# Fitting a two-helix minibinder to a CMP/dCMP-type deaminase

A binder at this site had to cover exposed nonpolar side chains while accommodating the charged residues and open loop backbone around them. Burying the former is generally rewarding, whereas stripping water from the latter is costly unless new partners are supplied. The target was a CMP/dCMP-type deaminase domain-containing protein from leotiomyceta, and the binder had 64 residues, with two helices joined by a loop.

Target sequence, possibly a single domain of the protein: MASEAPPYPRFEPGDHDAFMELAIEEAKKSQPDPGKFAVGAVLVDADTGQVLSSGFYLEYPDDYLGDVGSTHAERSCFIKIAKAYGIPEDRIHKVLPPNTAVYTTLEPCSARPSGDTPCISRILGLRSVVKTVYVGIRTPGASPARDYGKEALEAGGVSVIYPSEHLKDRITEVSMAGGTKA

Starting binder: MSIAEDFLEFIEVQLYPDIIMFQVIMKRALEGDEDFGDEDIEYMIKLLERIRKKIEKFLEKQRQ

All structures and effects on binding were computed by a predictive model, and none was measured. Each step mutated the parent sequence, meaning the best binder found up to that point.

## 1. Leu47 to His

Changing Leu47 to His in the binder's second helix left predicted affinity about the same. Leucine had made no steady contact, and histidine only grazed target Ser110 and Pro118. Binder Met21 and Arg50 gained packing around target Pro118, without evident benefit, so the starting sequence remained the parent.

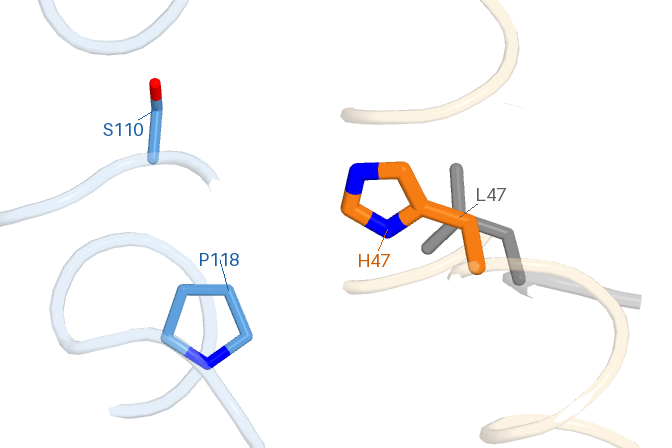
Leu47 to His near target Ser110 and Pro118, with the old side chain in gray, the new one in orange and target residues in blue. In every panel, a dashed line is a polar contact in that particular model; the discussion ignores those that don't recur across predictions.

## 2. Pro17 to Glu and Asp33 to Asn

Pro17 to Glu, together with Asp33 to Asn, gave a far poorer predicted binder. In the parent, Pro17 of the first helix lay against target Ser121 and Leu124, while loop residue Asp33 had no steady partner. The mutant could not be placed reliably on the target. A carboxylate would plausibly be ill-suited beside Leu124, although the two mutations were not separated.

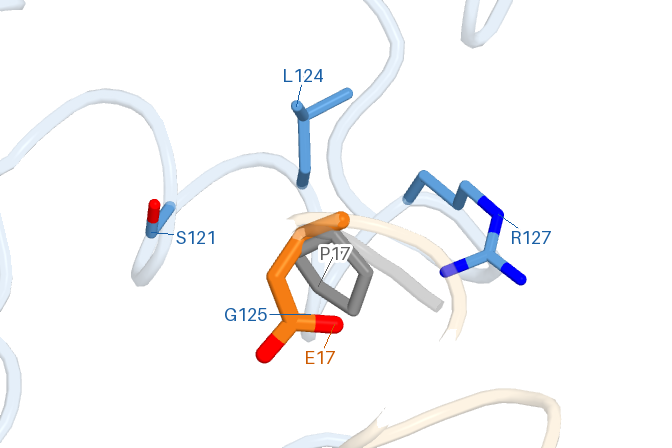
Pro17 to Glu with target Ser121, Leu124, Gly125 and Arg127.

## 3. Glu12 to Trp and Val24 to Trp

With Glu12 to Trp and Val24 to Trp, predicted affinity fell. Trp12 kept the backbone hydrogen bond to target Arg127 and added packing against it. Val24 had touched target Tyr148, Glu151 and Ala152, and Trp24 exchanged Ala152 for Ala155. Binder Ile20 also shifted from target Leu124 and Ala152 toward Ala155 and Gly156. This suggested that the added bulk had displaced the helix, though neither tryptophan was tested alone.

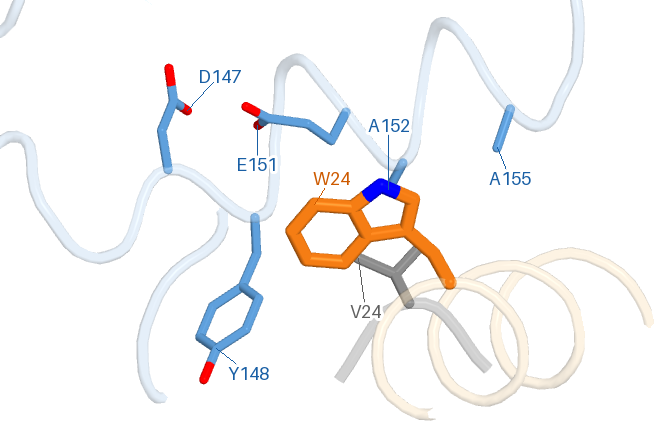
Val24 to Trp among target Tyr148, Glu151, Ala152 and Ala155.

## 4. Pro17 to Trp

Pro17 to Trp alone was computed to be strongly unfavorable. Where proline had fitted against target Ser121 and Leu124, there was again no trustworthy bound arrangement. The likeliest reading was that this position lay too close to the target helix to accommodate an indole ring.

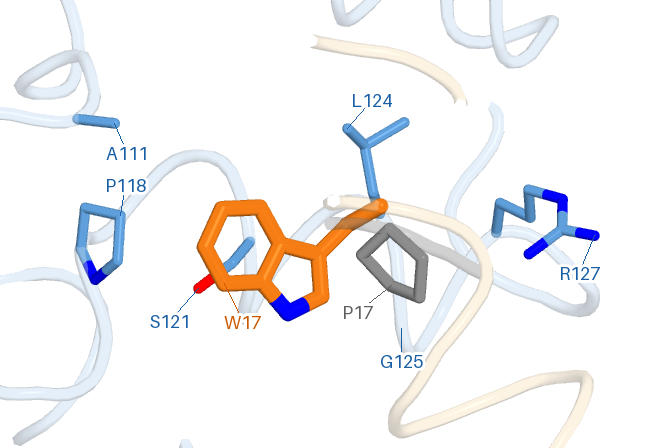
Pro17 to Trp with target Pro118, Ser121, Leu124 and Gly125.

## 5. Pro17 to Ala and Asp40 to Gly

The combination of Pro17 to Ala and Asp40 to Gly was computed to be roughly neutral and was not kept. Alanine preserved the packing against target Ser121 and Leu124, while glycine gave up the hydrogen bond from Asp40 to target Tyr148. Taken with glutamate and tryptophan, this implied that position 17 needed a small nonpolar side chain, though not necessarily proline.

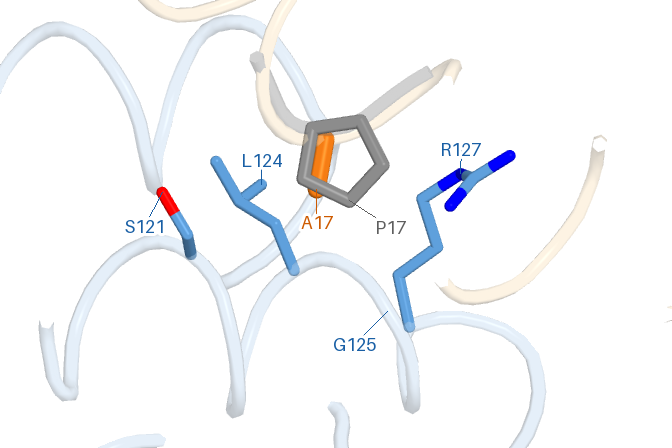
Pro17 to Ala beside target Ser121 and Leu124.

## 6. Asp35 to Asn

Asp35 to Asn, in the binder's loop, produced a better predicted binder. Both side chains rested against target Ala145, so the contacts did not explain the gain. One possibility was that a neutral amide cost less to desolvate there than a carboxylate. Asn35 entered the parent sequence.

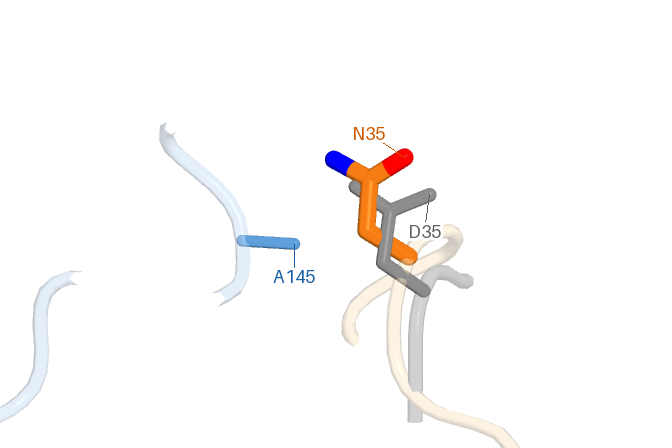
Asp35 to Asn next to target Ala145.

## 7. Asp40 to Ser

Predicted affinity hardly moved with Asp40 to Ser. In the new parent, Asp40 formed a salt bridge with target Arg146 and a hydrogen bond with Tyr148, whereas serine merely brushed Ala145. New contacts elsewhere, including a salt bridge from binder Glu5 to target Lys94, may have compensated, or the original interactions may have been worth little in competition with water. The parent kept Asp40.

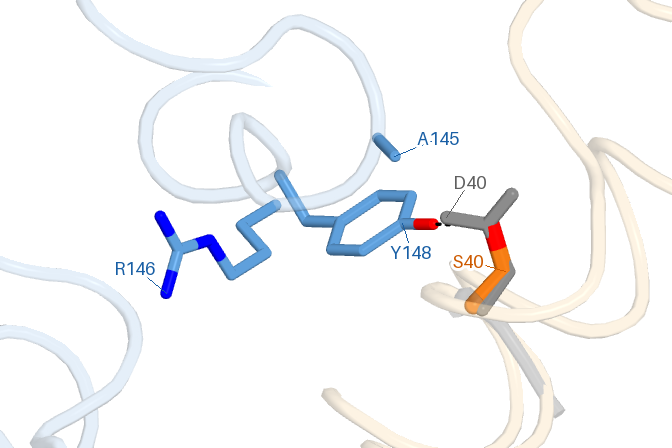
Asp40 to Ser with target Ala145, Arg146 and Tyr148.

## 8. Glu12 to Asp and Tyr43 to Ile

When Glu12 to Asp was paired with Tyr43 to Ile, predicted affinity rose. Asp12 retained the backbone hydrogen bond to target Arg127 and added a salt bridge, the shorter side chain apparently placing its charge better. Tyr43 had hydrogen-bonded to the backbone of target Ser110 and touched Ala111, while Ile43 instead offered a nonpolar surface to Tyr148. Either mutation could have supplied the gain, and both were carried forward.

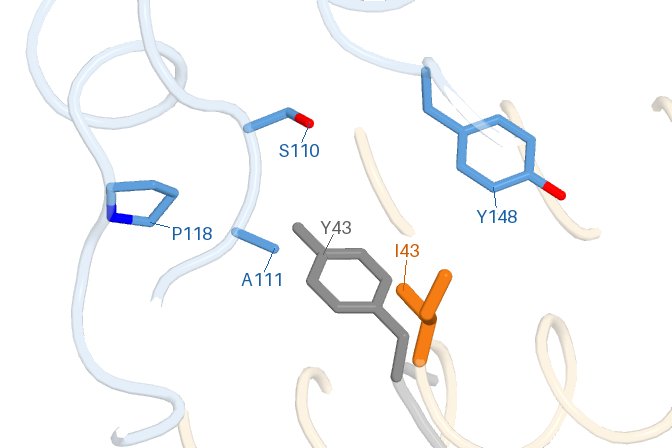
Tyr43 to Ile with target Ser110, Ala111, Pro118 and Tyr148.

## 9. Val24 to Ile and Arg50 to Met

Val24 to Ile with Arg50 to Met was computed to be unfavorable. Ile24 still touched target Glu151 and Ala152 but lost Tyr148. Arg50 had lain along the target loop from Asp116 to Pro118, hydrogen-bonding to the backbone of Gly115 and Asp116. Methionine, whose side chain has no donor, kept only the Pro118 contact, and binder Lys54 lost its hydrogen bond to target Thr117. A looser hold on this loop was a plausible cause, but Ile24 may have contributed.

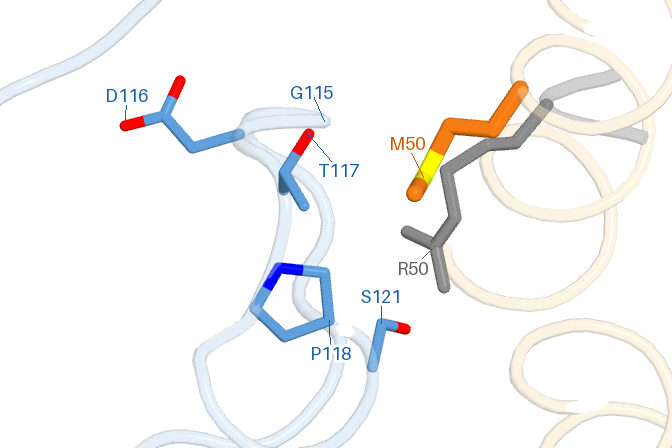
Arg50 to Met along target Gly115, Asp116, Thr117 and Pro118.

## 10. Ile20 to Asp

Mutating Ile20 to Asp made predicted affinity fall sharply. Isoleucine had spanned target Leu124 and Ala152, which sit on separate helices. Aspartate made no lasting contact, and binder Tyr16 also came away from target Arg127. The nonpolar patch presumably offered a carboxylate nothing in exchange for its water.

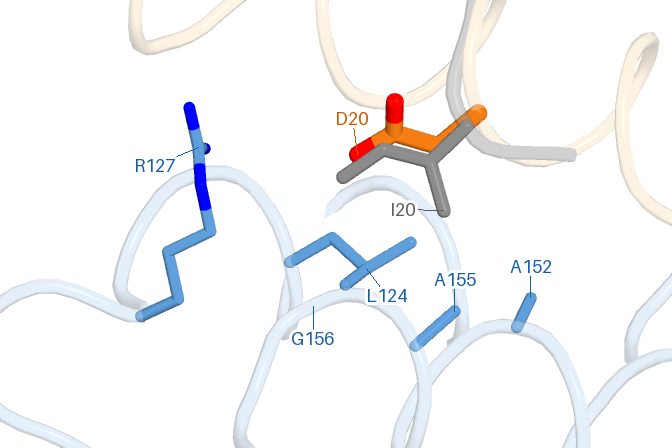
Ile20 to Asp with target Leu124, Arg127, Ala152 and Ala155.

## 11. Lys46 to Ile

Lys46 to Ile yielded a much poorer predicted binder. Lysine had no steady target contact in this parent, while isoleucine met target Pro113 and binder Val13 gained contact with target Gly125. These added contacts did not account for the loss, and they showed that extra packing need not improve a prediction.

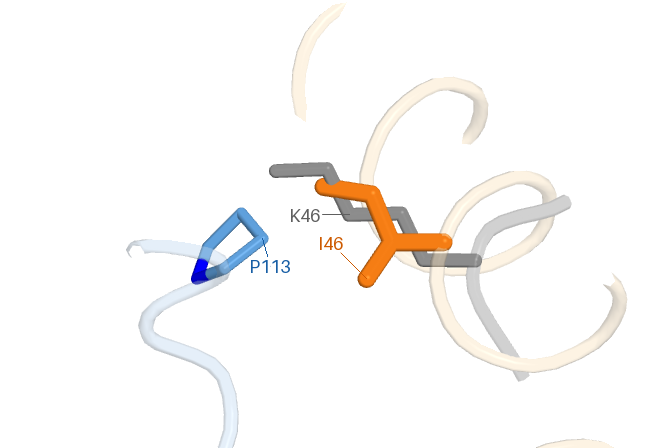
Lys46 to Ile beside target Pro113.

## 12. Val13 to Gly

Val13 to Gly made little difference to predicted affinity. Valine had leaned on target Asp90, and glycine only skimmed Gly125. A nonpolar contact with an aspartate was probably contributing little. The parent sequence stayed as it was.

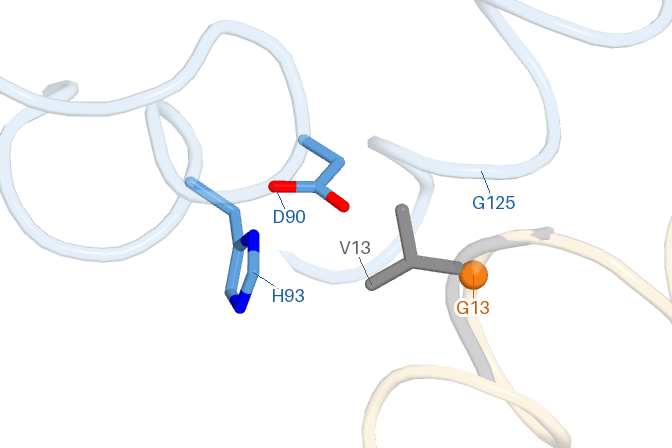
Val13 to Gly with target Asp90, His93 and Gly125.

## 13. Asp40 to Glu and Arg50 to Tyr

Introducing Asp40 to Glu and Arg50 to Tyr lowered predicted affinity. Glu40 preserved the salt bridge to target Arg146 and the hydrogen bond to Tyr148. Tyr50 still reached the backbone of target Asp116 and touched Pro118, but no longer engaged Gly115 or Thr117. The links from binder Asp6 to target Arg91 and from binder Lys54 to target Thr117 also disappeared. The contacts cast more suspicion on position 50, without isolating it.

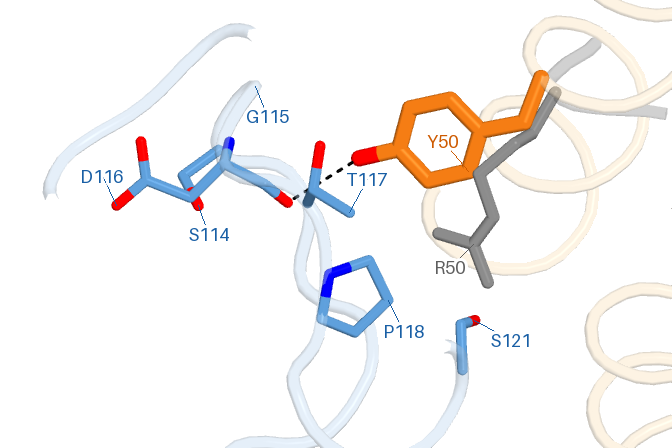
Arg50 to Tyr along the target loop from Ser114 to Pro118.

## 14. Glu39 to Asn and Arg50 to Glu

Together, Glu39 to Asn and Arg50 to Glu were computed to be highly unfavorable. Asn39 gave up the salt bridge to target Arg146, and Glu50 kept only a glancing contact with Gly115 in the loop that arginine had held. Glutamate cannot donate side-chain hydrogen bonds to backbone carbonyls and may have been repelled by target Asp116. Both mutations plausibly worsened the charge match.

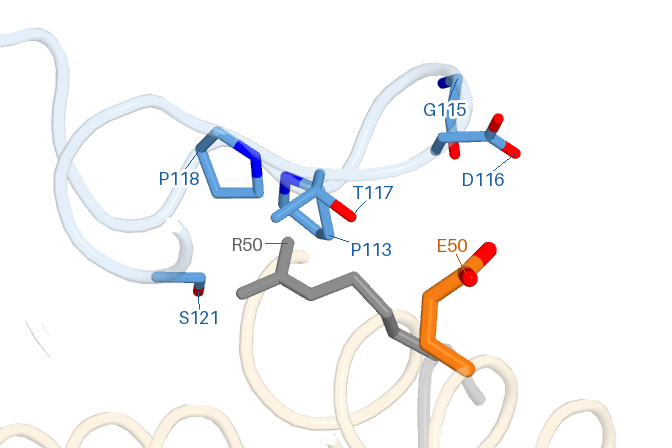
Arg50 to Glu with target Gly115, Asp116, Thr117 and Pro118.

## 15. Tyr16 to Ile and Leu47 to His

Tyr16 to Ile combined with Leu47 to His was computed to be favorable. Ile16 lay against target Arg127, as tyrosine had, and His47 lightly touched Ser110 where leucine had no steady partner. Binder Asp40 gained packing against target Tyr148, while binder Arg50 lost its hydrogen bond to target Gly115. Since His47 alone had been neutral in step 1, Ile16 was the likelier contributor, although that comparison involved an earlier parent and the contacts gave no clear mechanism. Both mutations were retained.

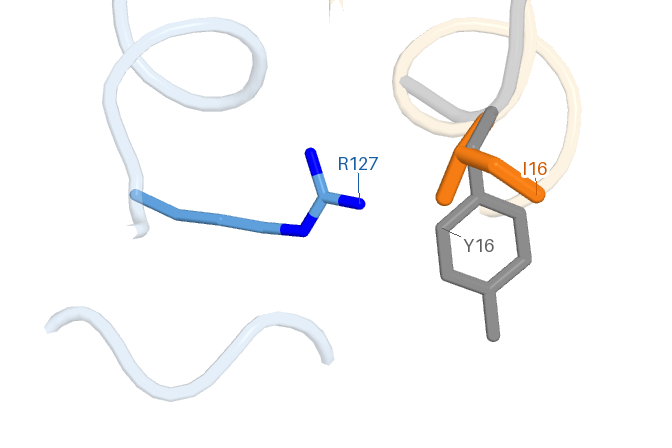
Tyr16 to Ile beside target Arg127.

## 16. Val13 to Thr and Met21 to Pro

The variant carrying Val13 to Thr and Met21 to Pro was a poorer predicted binder. Position 13 switched from target Asp90 to His93. Met21 had reached across target Ser110, Pro118, Ile120 and Ser121, whereas proline touched Ile120, Leu124 and Ala152, and binder Asp18 lost its hydrogen bond to target Ser121. Because position 13 had tolerated glycine, proline seemed the more probable cause, having neither methionine's reach nor a backbone NH to support the helix.

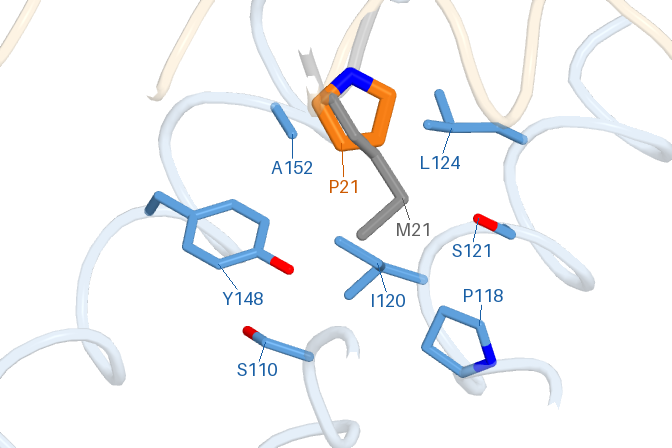
Met21 to Pro among target Ser110, Pro118, Ile120, Ser121, Leu124 and Ala152.

## 17. Asp18 to Asn and Arg50 to Lys

After Asp18 to Asn and Arg50 to Lys, predicted affinity fell steeply. Asn18 scarcely reached target Ser121, to which aspartate had hydrogen-bonded. Arg50 had packed against target Asp116 and Pro118, while lysine touched Gly115 and formed a salt bridge with Asp116. Binder Pro17 and Met21 also lost contact with target Ser121 and Ser110, respectively. These chemically conservative mutations appeared to loosen the center of the interface, though their shares could not be separated.

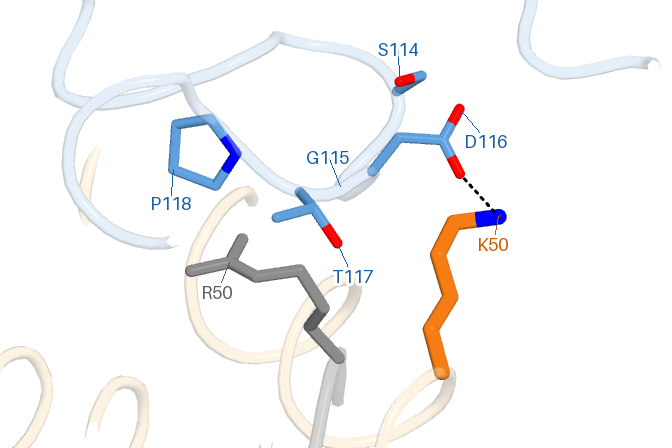
Arg50 to Lys with target Gly115, Asp116, Thr117 and Pro118.

## The resulting design

The best design came from step 15 and carried Glu12 to Asp, Tyr16 to Ile, Asp35 to Asn, Tyr43 to Ile and Leu47 to His. It was a far better predicted binder than the start, with a confidently modelled interface.

Final binder: MSIAEDFLEFIDVQLIPDIIMFQVIMKRALEGDENFGDEDIEIMIKHLERIRKKIEKFLEKQRQ

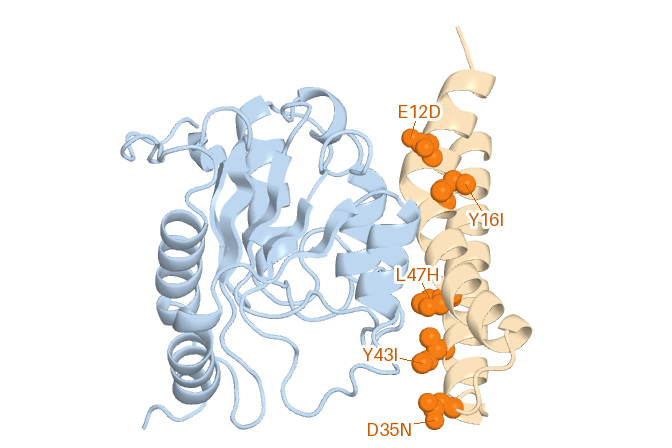
The final complex, with the target in pale blue, the binder in pale orange and side chains that differ from the start as orange spheres.

## What the predictions favored at this site

The predictions favored a closely fitted nonpolar face on the binder's first helix. That meant a small residue at 17 against target Ser121 and Leu124, an aliphatic one at 20 across Leu124 and Ala152, and probably a long, flexible one at 21 and a compact valine at 24. Beside this face, the best design kept Asp18 bonded to target Ser121 and met target Arg127 with Asp12 and Ile16.

Elsewhere in the binder, asparagine was preferred to aspartate at 35, and isoleucine at 43 accompanied a predicted gain. Arg50 along the target's Asp116 loop and Glu39 opposite target Arg146 seemed worth keeping, although they were only ever replaced alongside other mutations. Lysine was strongly preferred to isoleucine at 46 for unclear reasons, while positions 13 and 40 tolerated smaller residues. The predictions argued most clearly against bulk at 17 and a negative charge at 20, and more tentatively against charge at 17, proline at 21 and larger side chains at 24.